Target, an amino acid ABC transporter substrate-binding protein from Planctobacterium marinum: MACEEILNVGADLNWPPYSYLSEQEPMGIDIEASRSVFGALDYCLFFVDMPSAMRAQEQLNLGQIDLLMAASYSDERARNGWFSEAYRHETVVLFTHQNSLINALSVDDAFERGGTFAVNAGSYIGEDFIRLSRAYPEQIVYLSSTEQRLLMLNKGRIDFVVEDKEAGHYISQSKGFDQVFATELVVYQNPIHFMFSRQRFSVEQVSQINRFLKQR

Starting design, a 67-residue minibinder: MSEYQKKLKAYEAGDRIVDIFNKIDELVPEERQDAFDEKLRELYFKVNKAKSEEESEAILAQARAFL

Backbone model:
């Protein structure tokens, strides 16, 4: 049976194990979650590769994308879109180079010691990290691709990468970035949601989706 | 162009500079890559702070000159 409605879903299709292409097919934990939830509600999904978190947020705010996966909640983001109940959780840590001379005891200490940090533009990075990034703005750089951030780190061109622990491990192993490892320094732990365009979804439709998520 | 759009353009120009890093890594023997790293890192960090599309493009053009 043909689906009732089509959704354009923004995704980072270079972010295994959550979302990636396998033989040109979108796969991964977030892709499967999207298909399970929205397929059960008779939506058809087209996944659109987003070059950065910042571009993804812009496209959603403009109504060019109907839905985002893997979204962290913030009050700022909630002014521009609806959020589902959480469908998974993430732990974001600092990744470092094996030969790093920065032996930081905390995220604060890493900044105070002059460490440089690569982050996905427009990503949620937690209140503490936001405060530190504003205090040390010259130590933050933005790079859209997780693989490229980890490659820069593996080459010693940046001191730290802020990344999901599982994705950072997966990508580093699969790409042979053998100088990269996760530290014990947690940047944040956070529930992960779907985020909906207010131009496409009503609050009543989001409530229906939330009831479905709670029953899963 | 809004301030948000200007930042987005600057960060995307930074992505293009990283593409240049990768091209240099491919074309230049490893023992000679350090000669490029300091300047390209400088341009990459600078473009991340660019305040206009004109500035972003000028910085990106400097990075492209290494190719």
């Amino acid at each position: 049976m043909a689906c009732e409605e089509i959704l354009n879903v923004g995704a980072d299709l270079n972010w295994p194990p959550y979302s990636y292409l396998s033989e040109q097919e979108p796969m991964g934990i977030d892709i499967e979650a999207s298909r399970s939830v929205f397929g059960a509600l008779d939506y058809c999904l087209f996944f659109v590769d987003m070059p950065s978190a910042m571009r993804a947020q812009e496209q959603l705010n403009l109504g060019q994308i109907d839905l985002l996966m893997a979204a962290s909640y913030s009050d700022e983001r909630a002014r521009n879109g609806w959020f589902s109940e959480a469908y998974r959780h993430e732990t974001v840590v600092l990744f470092t180079h094996q030969n790093s001379l920065i032996n930081a005891l905390s995220v604060d200490d890493a900044f105070e010691r002059g460490g440089t940090f690569a982050v996905n533009a427009g990503s949620y990075i937690g209140e503490d990290f936001i405060r530190l990034s504003r205090a040390y703005p010259e130590q933050i750089v933005y790079l859209s691709s997780t693989e490229q951030r980890l490659l820069m780190l593996n080459k010693g061109r940046i001191d730290f990468v802020v990344e999901d622990k599982e994705a950072g491990h997966y990508i580093s192993q699969s790409k042979g970035f053998d100088q990269v490892f996760a530290t014990e320094l947690v940047v944040y732990q956070n529930p992960i949601h779907f985020m909906f365009s207010r131009q496409r979804f009503s609050v009543e439709q989001v409530s229906q989706i939330n009831r479905f998520l709670k029953q899963r | 162009m809004s301030e948000y759009q200007k930042k987005l353009k600057a960060y995307e120009a930074g992505d293009r500079i990283v593409d240049i890093f990768n091209k240099i890594d491919e074309l230049v023997p490893e023992e000679r890559q350090d000669a490029f790293d300091e300047k390209l890192r400088e341009l990459y960090f600078k473009v991340n702070k660019a305040k206009s599309e004109e500035e972003s493009e000028a910085i990106l053009a400097q990075a492209r000159a290494f190719l």

The binder met the target with two helices. Helix 1 ran from the target's Met54, Arg55 and Glu58 past Ser144 to Gln148 and Arg157. Helix 2 lay against the target's strand residues Thr116, Val141 and Tyr142 and the loop bearing Arg157. All structures and binding effects described here were computed, and only experiments could confirm them.

## Candidate 1: Y4V/V18T

The helix 1 substitutions Y4V/V18T gave far lower predicted affinity than the starting design. Binder Tyr4 had packed against target Met54 and Glu58 and hydrogen-bonded to the Met54 backbone, while Val18 had rested on target Leu143 and Met152. No reliable pose emerged. A hydroxyl at position 18 may have suited its nonpolar surroundings poorly, but the two effects could not be separated.

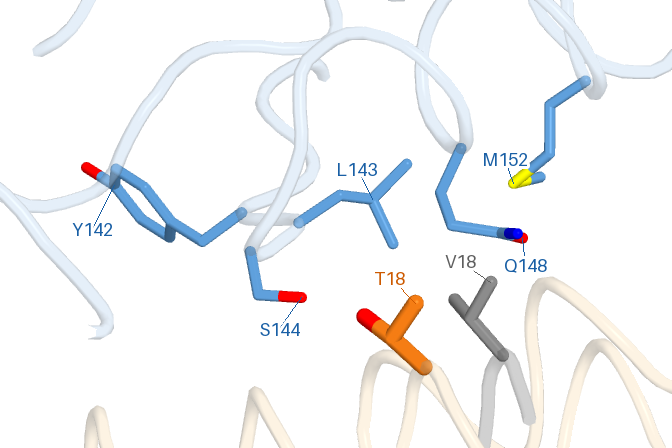
V18T near target Leu143 and Met152, with the old side chain in gray, the new one in orange and target residues in blue. Each close-up shows one of several predicted models, with close polar atoms joined by dashes; the text goes by what most predictions agree on, which may be fewer bonds.

## Candidate 2: K7R

With K7R, in helix 1, predicted affinity was higher. Lysine and arginine alike only grazed target Met54, and binder Asp15 lost its packing against target Ser144, so the contacts did not explain the gain. This design became the incumbent.

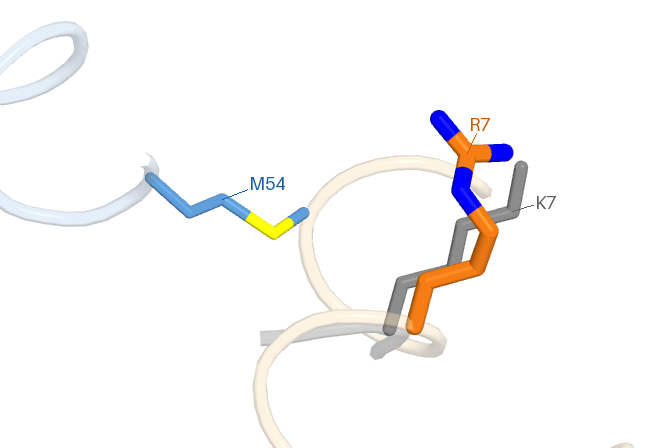
K7R beside target Met54.

## Candidate 3: Y4L/F45Y

Y4L/F45Y, one substitution in each helix, lowered predicted affinity. Binder Leu4 still touched target Met54 but lost the backbone hydrogen bond and the Glu58 contact. Phe45 had packed against target Thr116, Val141 and Ile158; tyrosine gained a hydrogen bond to Thr116 but left Ile158. Either substitution could have been responsible, and the incumbent stood.

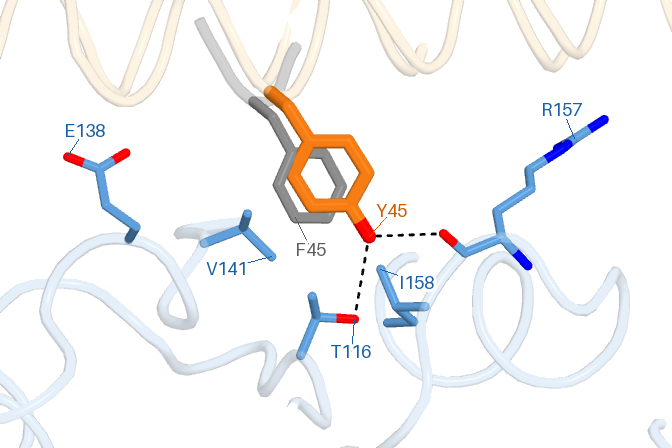
F45Y among target Thr116, Val141 and Ile158.

## Candidate 4: F45R

Predicted affinity was far lower with F45R, in helix 2. Arginine made no stable contact where the binder's phenyl ring had covered target Thr116, Val141 and Ile158, and binder Phe21 and Arg41 stopped packing against target Arg157. A flexible, charged side chain was probably a poor match for this largely nonpolar patch.

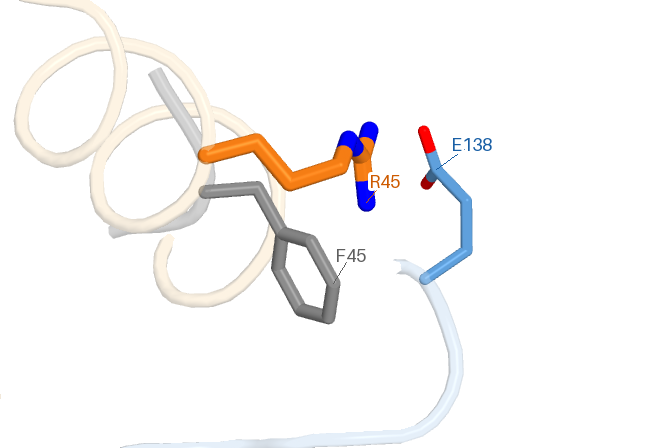
F45R near target Glu138, with the old binder superimposed on the new pose.

## Candidate 5: D15N

D15N, midway along helix 1, left predicted affinity far lower. Binder Asp15 had hydrogen-bonded to both the backbone and the side chain of target Ser144, whereas the asparagine variant had no dependable pose. Asparagine is similar in size but uncharged, with a donor in place of an accepting oxygen, which suggested that the site needed a carboxylate.

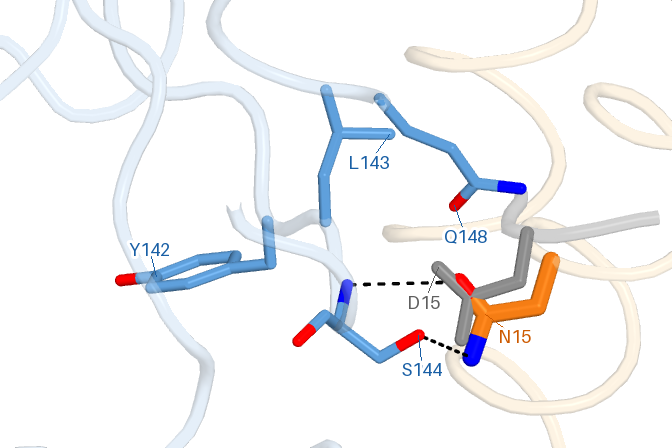
D15N beside target Tyr142, Leu143, Ser144 and Gln148.

## Candidate 6: R32K/L40M

The helix 2 pair R32K/L40M raised predicted affinity. Binder position 32 made no lasting target contact before or after, but Met40 packed against target Arg157, which Leu40 had not. Nearby, binder Phe36 also reached Arg157, Asp25 gained a salt bridge to target Lys155, and Arg41 moved its hydrogen bond from the backbone of Arg157 to that of Gly156. Binder Phe21 lost its packing against target Met152 and Arg157.

Flexible methionine may have fitted well along the arginine's hydrocarbon stem, although neither substitution was tested alone. Both joined K7R in the new incumbent.

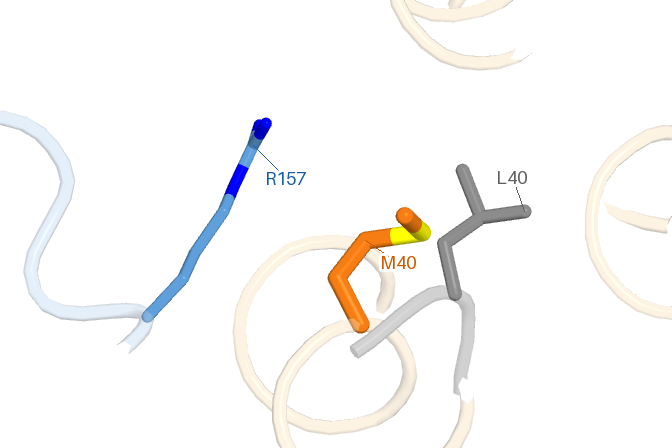
L40M beside target Arg157, with the old binder superimposed on the new pose.

## Candidate 7: L8Y/D15A

For L8Y/D15A, both in helix 1, predicted affinity fell far below the incumbent's. Binder Leu8 had packed against target Met54, Arg55 and Glu58, and Asp15 had bonded to Ser144. The variant could not be placed with confidence. Losing the carboxylate may have sufficed, as in candidate 5, so the effect of the bulkier Tyr8 remained unknown.

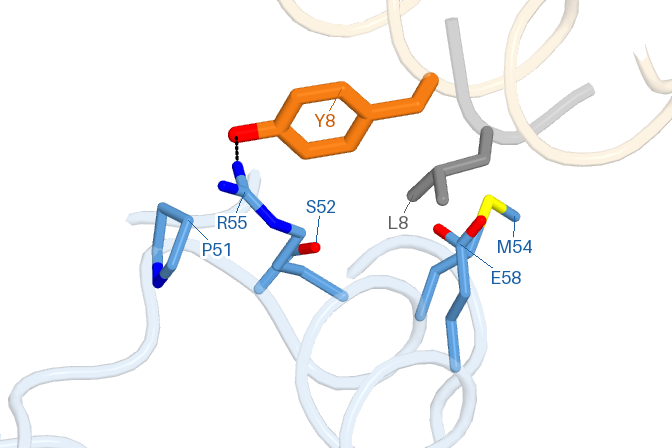
L8Y near target Met54, Arg55 and Glu58.

## Candidate 8: Y4E/N22D

Y4E/N22D added acidic residues to helix 1, and predicted affinity was much lower. Binder Glu4 kept only the packing against target Met54. Asp22 exchanged the asparagine's hydrogen bond to target Gln148 for a salt bridge to Arg157, while binder Gln5 and Tyr44 lost their hydrogen bonds to target Glu58 and Arg157, respectively. The new ion pair apparently did not repay these losses.

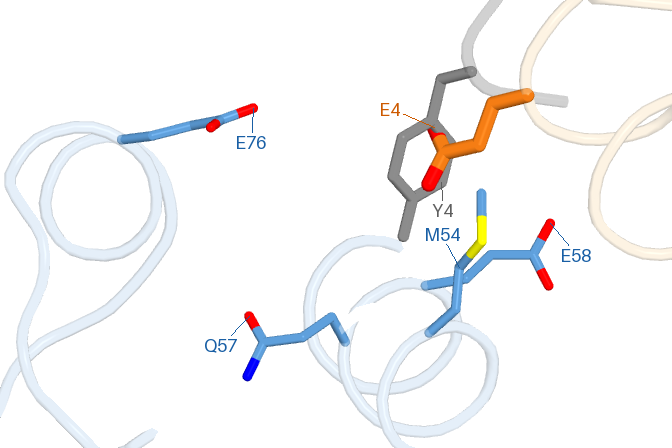
Y4E near target Met54, Gln57 and Glu58.

## Candidate 9: R41N/F45Y

Predicted affinity dropped sharply with R41N/F45Y, in helix 2. Binder Arg41 had bonded to the target's Gly156 backbone, packed against Arg157 and formed a salt bridge with Asp159; the shorter asparagine held none of these. Phe45 had spanned target Thr116, Glu138 through Val141, and Ile158, but tyrosine retained only Val141. With both positions disturbed, neither could be singled out.

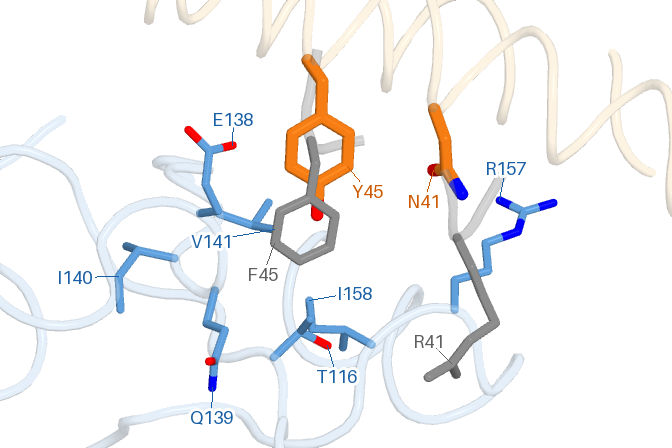
R41N/F45Y near target Thr116, Val141, Arg157 and Ile158.

## Candidate 10: Y4E

Y4E alone left predicted affinity essentially unchanged, and the incumbent was retained. Binder Glu4 again touched target Met54 without the backbone hydrogen bond or the Glu58 packing, so those contacts appeared dispensable. This implicated N22D in the decline of candidate 8, at least when combined with Glu4.

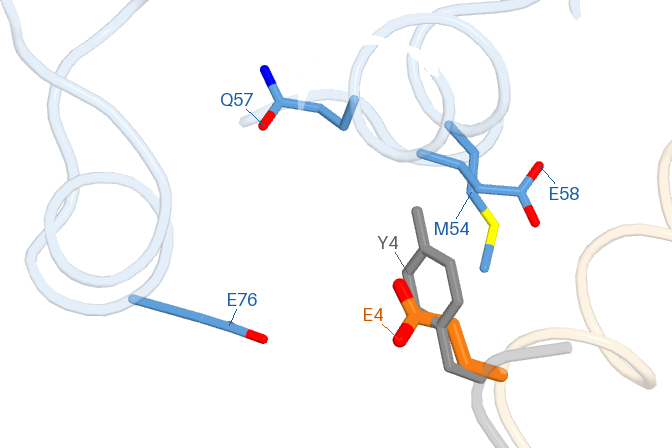
Y4E with target Met54, Gln57, Glu58 and Glu76.

## Candidate 11: Q5R

Q5R, near the start of helix 1, produced far lower predicted affinity. Binder Gln5 had hydrogen-bonded to target Glu58. Arginine formed a salt bridge there but also brought positive charge close to target Arg55. Farther away, binder Phe36 and Arg41 lost their packing against target Arg157. Repulsion may have outweighed the salt bridge and shifted the pose.

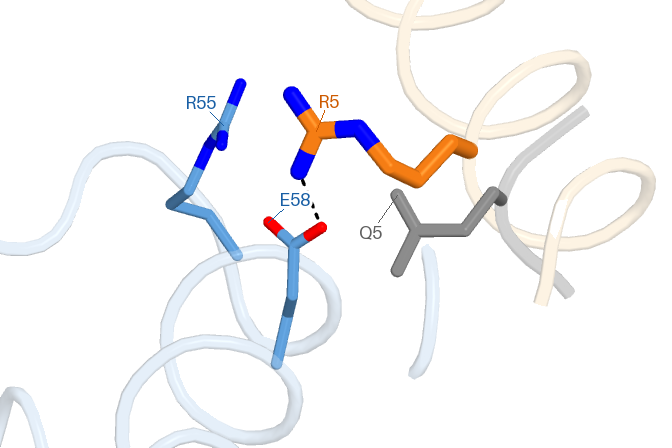
Q5R with target Arg55 and Glu58.

## Candidate 12: F36L/R41I

The helix 2 substitutions F36L/R41I also lowered predicted affinity greatly. Binder Leu36 no longer reached target Arg157. Ile41 still packed against it but could not bond to the Gly156 backbone or pair with Asp159, and binder Tyr44 lost hold of Arg157 too. Smaller aliphatic residues seemed inadequate around this loop, though their separate costs were unknown.

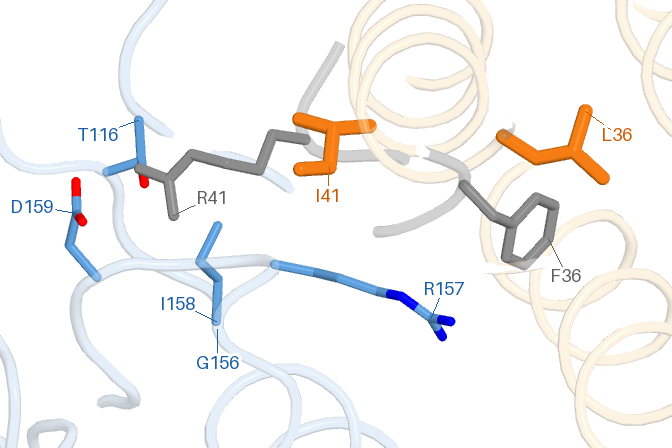
F36L/R41I near target Gly156, Arg157 and Asp159.

## Candidate 13: F45Y

With F45Y alone, predicted affinity was far lower. The binder's broad phenylalanine contact shrank to a glancing touch on target Glu138 and Val141, and Phe36 and Arg41 lost their packing against target Arg157. The added hydroxyl probably kept the ring from seating as before. This substitution could therefore have contributed to the declines in candidates 3 and 9.

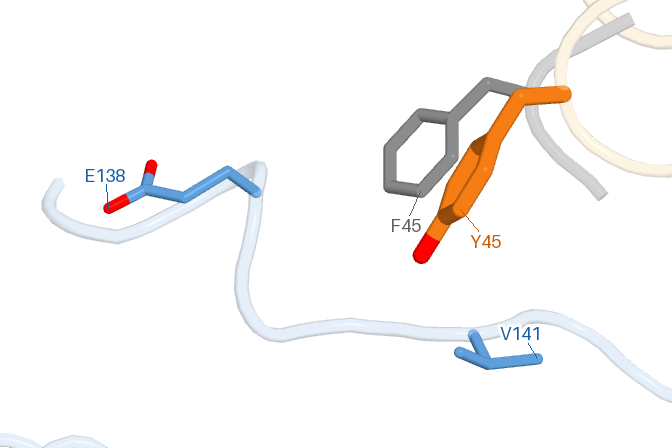
F45Y near target Glu138 and Val141, with the old binder superimposed on the new pose.

## Candidate 14: F45N/K49R

F45N/K49R, in helix 2, brought a large fall in predicted affinity. Neither new binder residue held a target contact, so the Phe45 packing and the salt bridge from Lys49 to target Glu138 both disappeared. Loss of the ring was a plausible cause, given the other substitutions at position 45, but K49R was not tested separately.

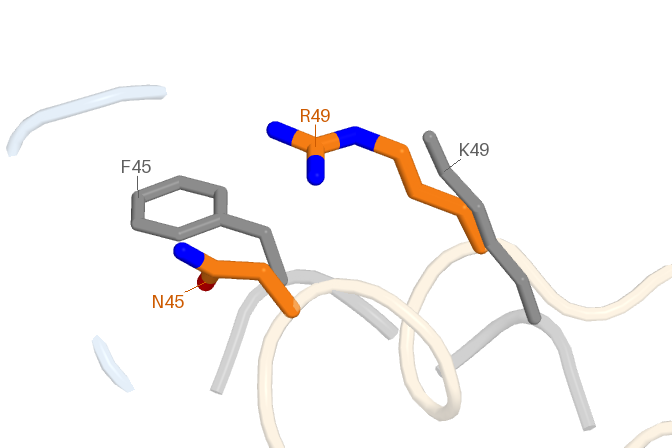
F45N/K49R with the old binder superimposed on the new pose and no target residue near enough to draw.

## Candidate 15: D25E/R41H

Predicted affinity was much lower for D25E/R41H, one substitution in each helix. Binder Glu25 preserved the salt bridges to target Lys155 and Arg157. His41 merely brushed Arg157, without the bonds to Gly156 and Asp159. The contacts pointed to position 41, where histidine lacks arginine's reach and dependable charge, although a cost from D25E could not be excluded.

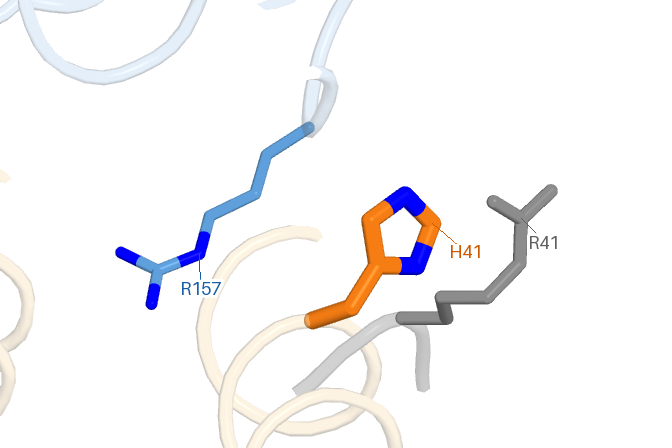
R41H near target Arg157, with the old binder superimposed on the new pose.

## The final design and its interface

The best design was candidate 6, carrying K7R/R32K/L40M. Its interface was modelled with confidence, and its predicted affinity was far higher than the starting design's.

Final sequence: MSEYQKRLKAYEAGDRIVDIFNKIDELVPEEKQDAFDEKMRELYFKVNKAKSEEESEAILAQARAFL

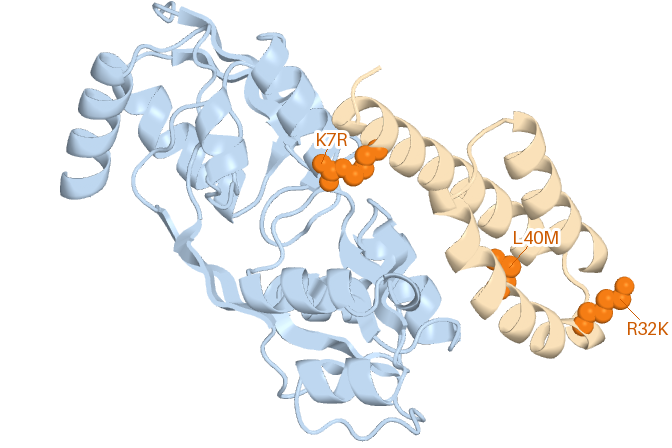
The final complex, with the target in pale blue, the binder in pale orange and the substituted side chains as orange spheres.

The predictions most clearly favored a carboxylate at binder position 15, facing target Ser144, and phenylalanine at 45, over target Thr116, Val141 and Ile158. Even the close analogues asparagine at 15 and tyrosine at 45 fared poorly. Position 5 did better with neutral glutamine than with a positive charge near target Arg55.

Around target Arg157, the predictions favored packing from binder Phe36 and Met40, acidic partners at 25 and 37, and a long, positive Arg41 reaching target Gly156 and Asp159. That evidence came from paired substitutions and was less certain, as was the support for Leu8, Val18 and neutral Asn22. Arginine was preferred to lysine at binder position 7 for no evident structural reason, and position 4 tolerated glutamate. The changes to avoid were those that gained a salt bridge while disturbing established contacts, or that loosened the binder's hold on the target's Ser144, nonpolar strand patch or Arg157 loop.